# Changing a nanobody against a CheW-like protein

The target was a CheW-like domain-containing protein from Pseudomonadota.

Target sequence: MAVNTQSIKCVILTLRKENVIVPNALVAEVISVKEVVETEDAPRWLLGNMSWRGEEVPLLSFEAAGGQDFPKVNLNTQAVVLYAVAKDGGVSKNPYMGLVMSGVPHVSFFSRDQIKSDIESLENTEEHPMVLQKVRINGASVSILDVDAMVAMVSGLAA

Starting nanobody (numbered sequentially along the chain): QVQLQESGGGLVQAGGSLRLSCAVSGITASKYDMYWYRQAPGKQRELVAIIFVIGRTKYADSAKGRFTISRDNTKNTVYLQMDNLKPEDTAVYYCNAQSLRGDYWGQGTQVTVSS

Folding the sequences together gives this model.
Amino acid sequence: MAVNTQSIKCVILTLRKENVIVPNALVAEVISVKEVVETEDAPRWLLGNMSWRGEEVPLLSFEAAGGQDFPKVNLNTQAVVLYAVAKDGGVSKNPYMGLVMSGVPHVSFFSRDQIKSDIESLENTEEHPMVLQKVRINGASVSILDVDAMVAMVSGLAA
Amino acid sequence: QVQLQESGGGLVQAGGSLRLSCAVSGITASKYDMYWYRQAPGKQRELVAIIFVIGRTKYADSAKGRFTISRDNTKNTVYLQMDNLKPEDTAVYYCNAQSLRGDYWGQGTQVTVSS
Repeated sequence: MAVNTQSIKCVILTLRKENVIVPNALVAEVISVKEVVETEDAPRWLLGNMSWRGEEVPLLSFEAAGGQDFPKVNLNTQAVVLYAVAKDGGVSKNPYMGLVMSGVPHVSFFSRDQIKSDIESLENTEEHPMVLQKVRINGASVSILDVDAMVAMVSGLAA
Repeated sequence: QVQLQESGGGLVQAGGSLRLSCAVSGITASKYDMYWYRQAPGKQRELVAIIFVIGRTKYADSAKGRFTISRDNTKNTVYLQMDNLKPEDTAVYYCNAQSLRGDYWGQGTQVTVSS
């Protein structure tokens, strides 16, 4: 039997106080943010909308969603553009979402054996609306991004 | 005109319970992350609880296991259920909605826990 150890290609997103991971398949592009048009009466984590490849893309802040202050967007601000796939398999009203980063993202490959649940930190991950689960990889704690929750957050604004 | 109106505070003996209400008008509370803060005399205002737009909640360590934040979207109202109250919970409690362009605050409601 060949060892059926599947590697998952992930992007590690560098944020202000922590790193988060997302499967590479959900990442469309890493970009520099140029202009953001703010939305009236928006929660703090919705920084506004940006234009990307002819699409209007909502730009979100992980830090603000967790109740932290977030620096203003400037010419050095980078974001990851993620595919916004609806939970029911239908076409999302917002097919893409942007997430502001504080550093350079990295691509890594992880096997199931390298990723372990961080049970004690599960209470903390349930407190951030964009975190699915906290895990330990090579001794370091990292949060798995909850893209479905992010889609729900943006969709709730439209209702 | 946005208004956040807290109610339900009062005097209660240690070990007792109170339910605070925050009636929201001028905005739709379910479109905002909603917060409870408290401030005791001579102390800095501190976070107590958050209910996020998607319904997840977050609590300060001092509130975990004793307090529950909730929202009734049909009444546009946010609640803080406080159980097993302790004298150190004595404070003015404030409801808050946070937006990118500024915060909305209530005037606060006094909670006093006697020993």

All structures and outcomes here came from computer prediction, not from experiments.

## I54V

The nanobody's Ile54, in CDR2, rested against the target's Pro129, in a loop, and Ala152 and Met153, in a helix. The predicted takeaway for I54V was that binding deteriorated, so the starting design remained the parent for the next variant. Valine could not be placed reliably. It is one carbon smaller than isoleucine and may have been too short to bridge loop and helix.

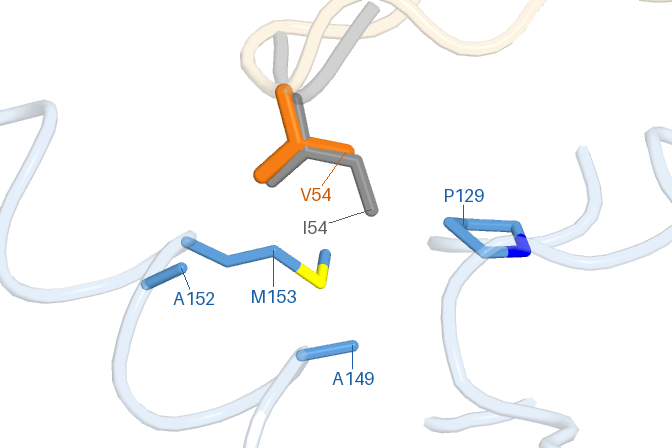
I54V near target Pro129, Ala152 and Met153, with the old side chain in gray, the new one in orange and target residues in blue. Throughout, dashed lines are the polar contacts of just the one model drawn; a bond that most other predictions lack is treated as absent in the text.

## R101Y

In CDR3, Arg101 formed a salt bridge with the target's Glu38. Benchmarked against the parent, R101Y ranked lower for predicted binding. The variant's position on the target was uncertain, but neutral tyrosine cannot form a salt bridge, which suggested that the charge mattered.

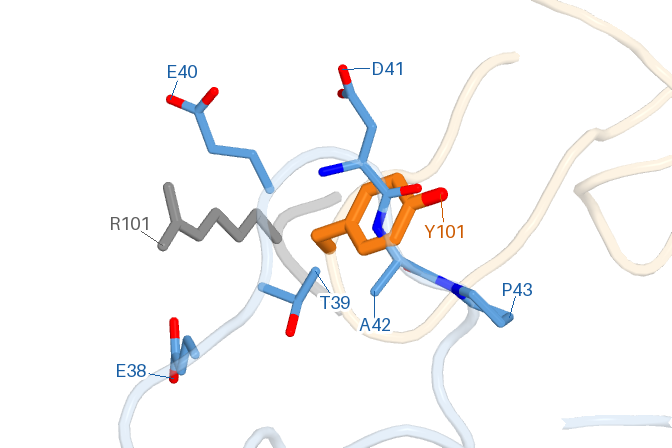
R101Y laid onto the parent's pose, near target Glu38, Thr39 and Glu40.

## R56L

Arg56 in CDR2 hydrogen-bonded to the backbone of target His128, Pro129 and Val131, lay against Pro129 and formed a salt bridge with Asp146. The computed effect of R56L on binding was unfavorable. No dependable arrangement emerged. Leucine's side chain has neither charge nor hydrogen-bond donors, so it probably left those polar partners unsatisfied.

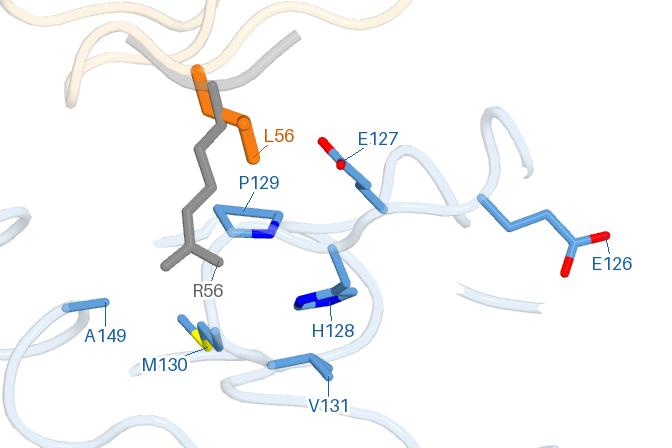
R56L near target His128, Pro129 and Val131.

## D33E + F52L

Asp33 in CDR1 hydrogen-bonded to the target's Trp45, while Phe52 in CDR2 leaned on its Pro129. The model suggested that D33E + F52L left affinity lower than before. Neither new side chain had a trustworthy placement. Glutamate's extra length could have disturbed the hydrogen bond, and leucine lacks a flat ring to set against proline, but the two effects could not be separated.

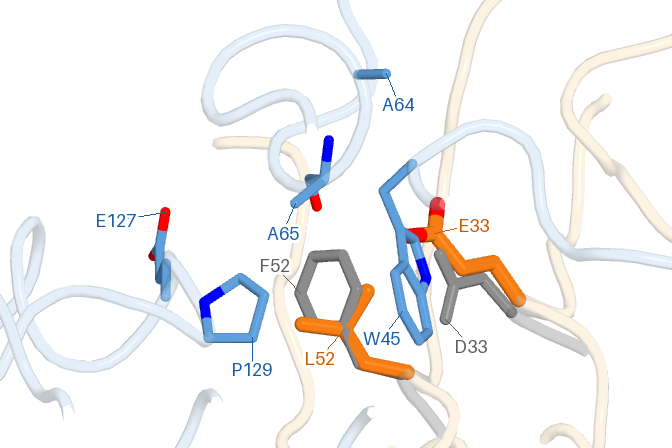
D33E + F52L laid onto the parent's pose, near target Trp45, Ala65 and Pro129.

## R56Y

This change put tyrosine where Arg56 had engaged the target's Pro129 loop and Asp146. With R56Y, binding was predicted to weaken. The new contacts were unresolved. Tyrosine's single hydroxyl was probably a poor substitute for arginine's guanidinium group, which carries a positive charge and can donate several hydrogen bonds at once.

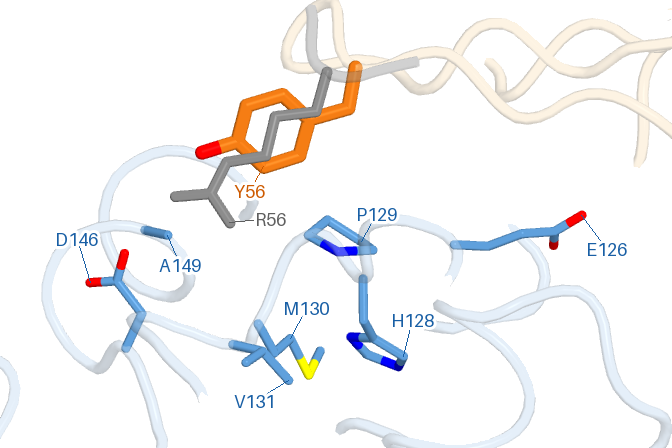
R56Y near target His128, Pro129, Val131 and Asp146.

## F52N

Here asparagine alone replaced Phe52, the ring lying against the target's Pro129. F52N ranked below the parent for modelled binding. There was no clear binding geometry, but a small, polar amide would be expected to cover much less of the proline's nonpolar surface.

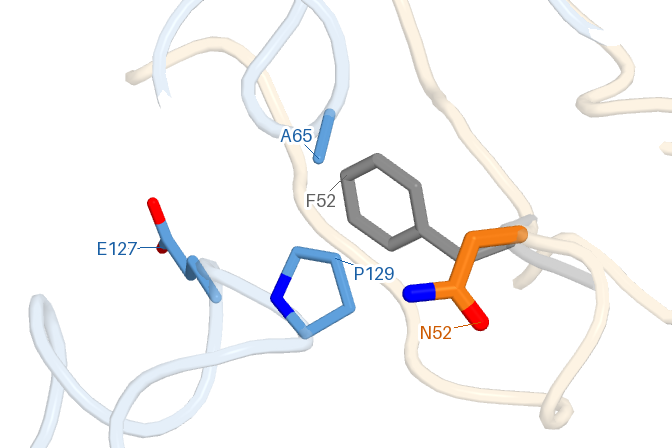
F52N laid onto the parent's pose, near target Ala65, Glu127 and Pro129.

## K31F + R101Y

Lys31 in CDR1 hydrogen-bonded to the backbone of the target's terminal Ala159, and Arg101 paired with its Glu38. The predicted effect of K31F + R101Y on binding was negative. The model did not settle on a complex. R101Y had already been unfavorable alone, so phenylalanine evidently failed to rescue it, though its own effect remained unknown.

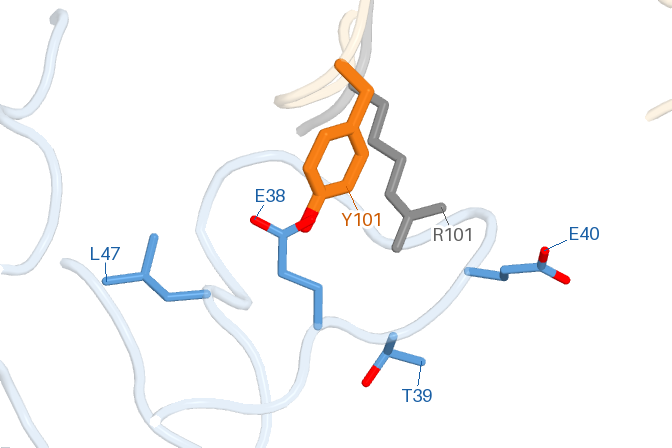
The R101Y change of this pair laid onto the parent's pose, near target Glu38 and Leu47.

## F52V + R56K

Both Phe52 and Arg56 touched the target's Pro129, with the arginine also holding the surrounding backbone and Asp146. According to the model, F52V + R56K reduced affinity. The resulting interface was uncertain. Lysine keeps the charge but lacks arginine's broad fan of donors, while valine gives up the ring. Either loss might have been enough.

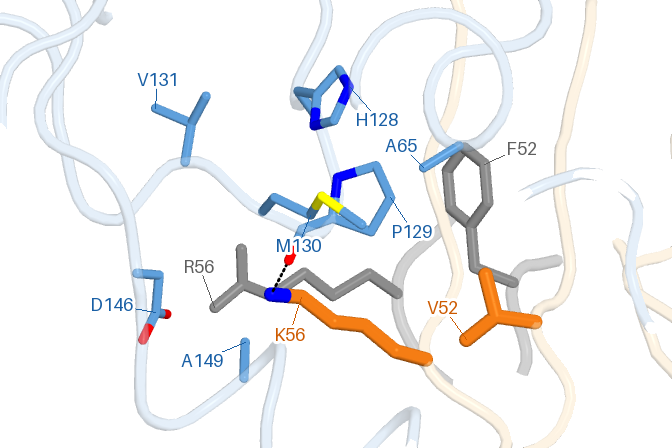
F52V + R56K near target Ala65, Pro129, Val131 and Asp146.

## Y59W

Tyr59 in CDR2 had no consistent contact with the target. The takeaway for Y59W was that predicted binding held roughly steady, and the change was not kept. Tryptophan's placement was unreliable, but a position with little role in the interface would plausibly tolerate swapping one aromatic residue for another.

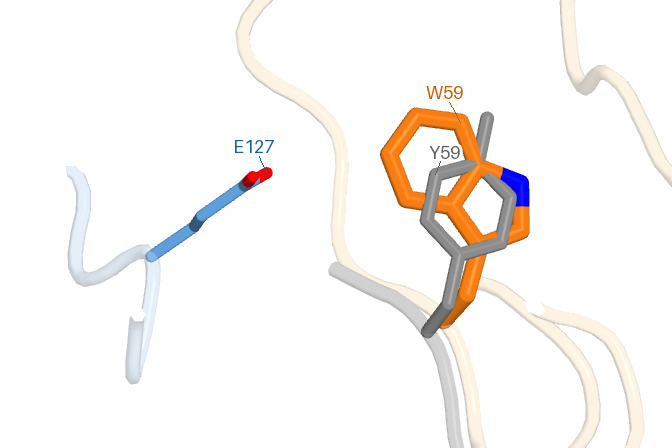
Y59W with target Glu127.

## R56P

Proline took the place of Arg56, the partner of the target's Asp146 and the backbone around Pro129. Measured against the parent's prediction, R56P ranked lower for binding. Its contacts could not be established. Like leucine and tyrosine, proline cannot reproduce arginine's charged network, and its rigid ring may also have strained CDR2.

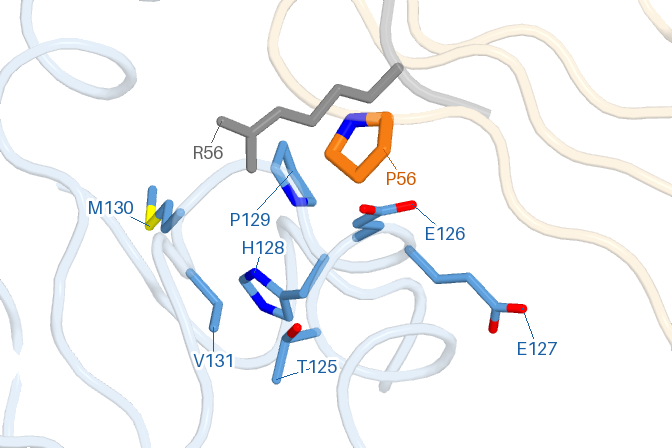
R56P laid onto the parent's pose, near target His128, Pro129 and Val131.

## R56Y + Q98E

This variant combined tyrosine in place of Arg56, at the target's Pro129 loop, with a change to Gln98 in CDR3, which touched and hydrogen-bonded to target Arg44. The modelled effect of R56Y + Q98E on binding was unfavorable. No convincing complex appeared. Glutamate could in principle pair with Arg44, but any benefit did not offset R56Y, which had already fared poorly alone.

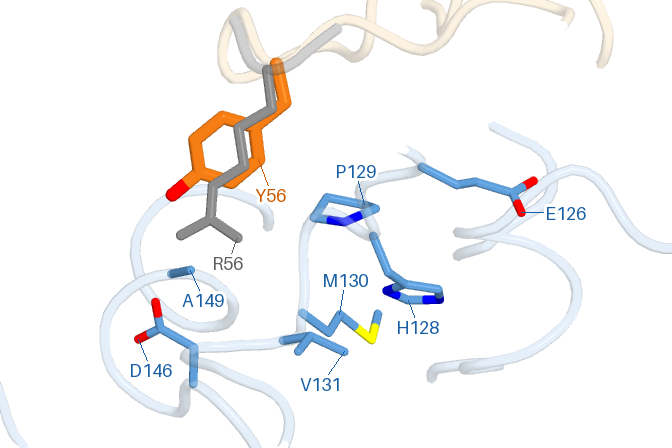
The R56Y change of this pair near target His128, Pro129, Val131 and Asp146.

## F52W

Phe52's contact with the target was its ring against Pro129. The model suggested that F52W left affinity higher than before, and this variant became the parent.

Trp52 kept the Pro129 contact, extended to target Glu127 and hydrogen-bonded to the backbone of target Ala65. Its indole offers both a wider face and an NH donor, which probably let it link the loop to the Ala65 helix. The predicted gain came even though the nanobody's Lys31 and Lys58 lost their hydrogen bonds to the backbone of target Ala159 and Gly66, respectively.

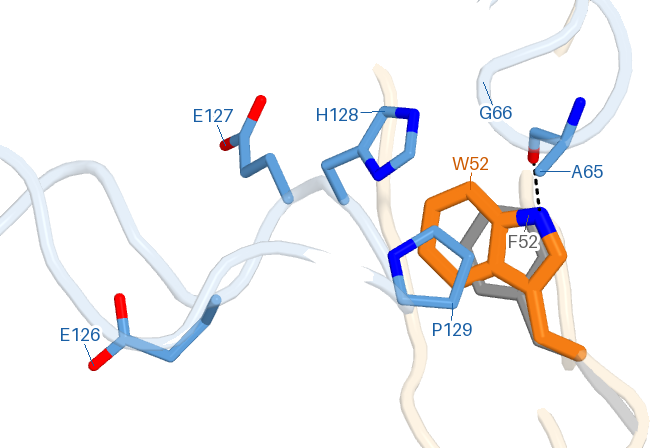
F52W near target Ala65, Glu127 and Pro129.

## W52Q + S99W

Trp52 now spanned the target's Ala65, Glu127 and Pro129, whereas Ser99 in CDR3 only grazed its Ala42, Pro43 and Arg44. With W52Q + S99W, predicted binding deteriorated sharply. Neither replacement could be located with confidence. Losing the ring at 52 was a likely contributor, given the asparagine result, although tryptophan might also have been too bulky at 99.

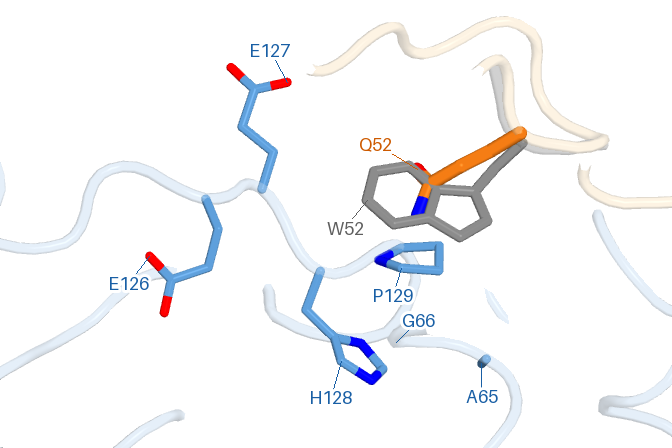
The W52Q change of this pair near target Ala65, Glu127 and Pro129.

## I54V with Trp52 in place

In the Trp52 parent, Ile54 still sat against the target's Pro129, Ala152 and Met153. Benchmarked against that parent, I54V ranked lower for predicted binding. Valine's contacts were again unclear. The same result in two backgrounds strengthened the inference that this hydrophobic patch needed isoleucine's reach.

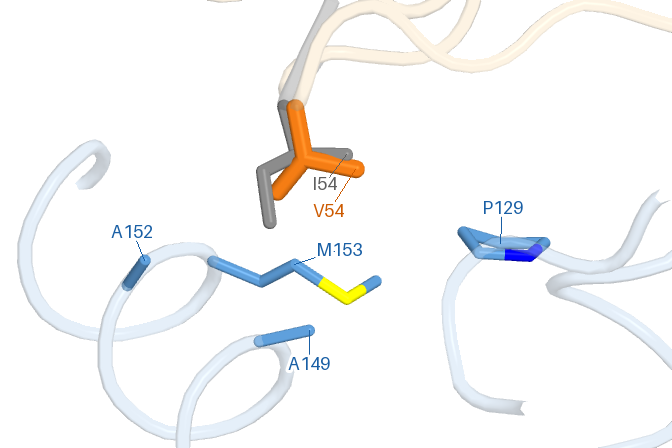
I54V near target Pro129, Ala149, Ala152 and Met153.

## Y32Q

Tyr32 in CDR1 lay against the target's Asp41 and hydrogen-bonded to its backbone. The computed effect of Y32Q on binding was favorable, and the change joined Trp52 in the parent.

Gln32 preserved the hydrogen bond but gave up the packing. A flexible amide may suit this acidic loop better than a bulky ring, though the contacts alone did not explain the gain.

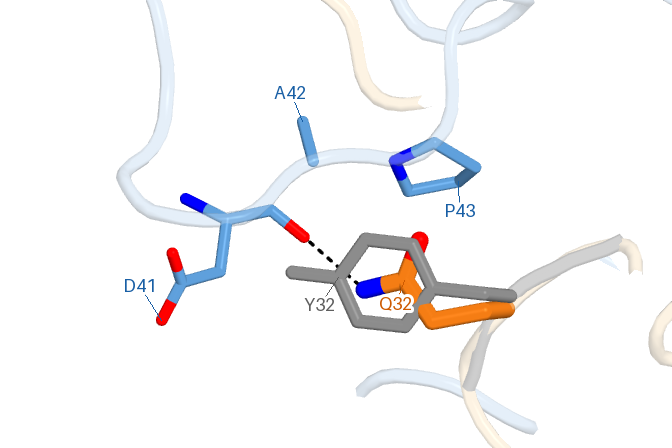
Y32Q near target Asp41, Ala42 and Pro43.

## W52Y + L100R

In this parent, Trp52 hydrogen-bonded to the backbone of target Ala65 and touched Ala65, Gly66, Glu127, His128 and Pro129. Leu100 in CDR3 rested on target Glu38 and Leu47 and shared a backbone hydrogen bond with Ala42. The model suggested that W52Y + L100R lowered affinity, so the parent stayed.

Arg100 kept the backbone bond, formed a salt bridge with target Glu38 and touched Ala42, Arg44, Leu46, Leu47 and Phe70. The nanobody's Asp103 also gained a salt bridge with target Arg44. Tyr52, however, retained only Pro129, and Ile54 lost its contact with that proline. The CDR2 losses may have outweighed the CDR3 gains, but neither change was tried alone.

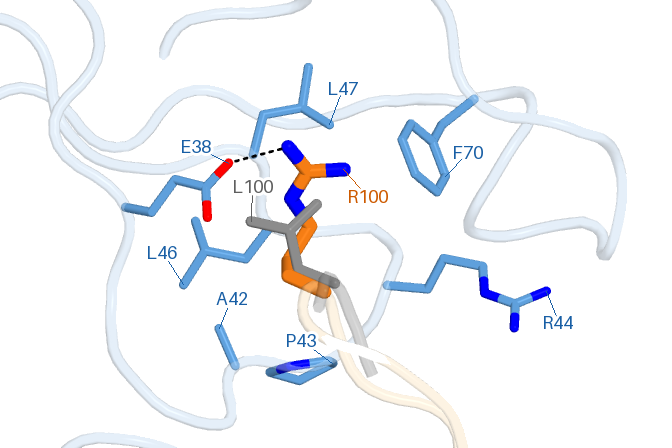
The L100R change of this pair near target Glu38, Ala42, Arg44 and Leu47.

## V53L + S99L

Val53 in CDR2 rested on the target's Trp45, and Ser99 merely brushed its loop from Ala42 to Arg44. The predicted takeaway for V53L + S99L was that binding improved greatly, and both changes were kept.

Leu53 traded Trp45 for Met153, Gly156 and Leu157 on the target helix that Ile54 also touched. Leu99 settled against target Asp41 and Ala42. Both longer side chains probably buried surface that the old ones could not reach, though the credit could not be divided between them.

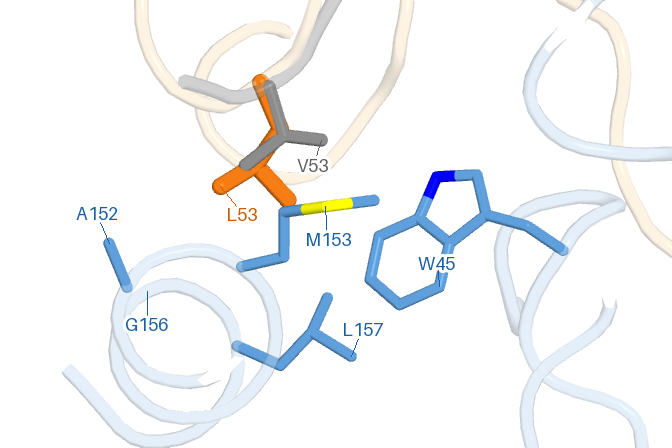
The V53L change of this pair near target Trp45, Met153, Gly156 and Leu157.

## The final design

The best design carried Y32Q + F52W + V53L + S99L. It ranked far above the starting nanobody for predicted binding, and its interface was modelled with confidence.

Final sequence: QVQLQESGGGLVQAGGSLRLSCAVSGITASKQDMYWYRQAPGKQRELVAIIWLIGRTKYADSAKGRFTISRDNTKNTVYLQMDNLKPEDTAVYYCNAQLLRGDYWGQGTQVTVSS

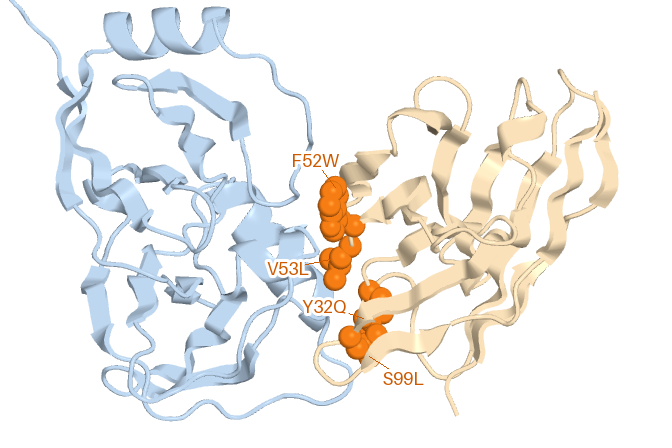
The final complex, with the target in pale blue, the nanobody in pale orange and the side chains that differ from the start as orange spheres.

## What this target wants

Around the target's Pro129 loop and nearby helices, the predictions favored a closely fitted CDR2. Tryptophan at 52 supplied a broad ring and a hydrogen bond to target Ala65. Arginine at 56 held the loop's backbone and Asp146. Isoleucine at 54 and leucine at 53 covered the nonpolar helix surface from Ala152 to Leu157.

Along the target's stretch from Glu38 to Leu47, the predictions favored a positive charge at 101 for Glu38 and glutamine at 32 for the Asp41 backbone. The best design also set leucines at 99 and 100 against this stretch, with Asp33 hydrogen-bonding to target Trp45 and Gln98 to Arg44. Changes at those four positions came only in pairs, so their individual preferences were less certain.

The predictions argued against replacing Arg56, shortening Ile54 to valine, putting a smaller or nonaromatic residue at 52, or trading Arg101's charge for tyrosine.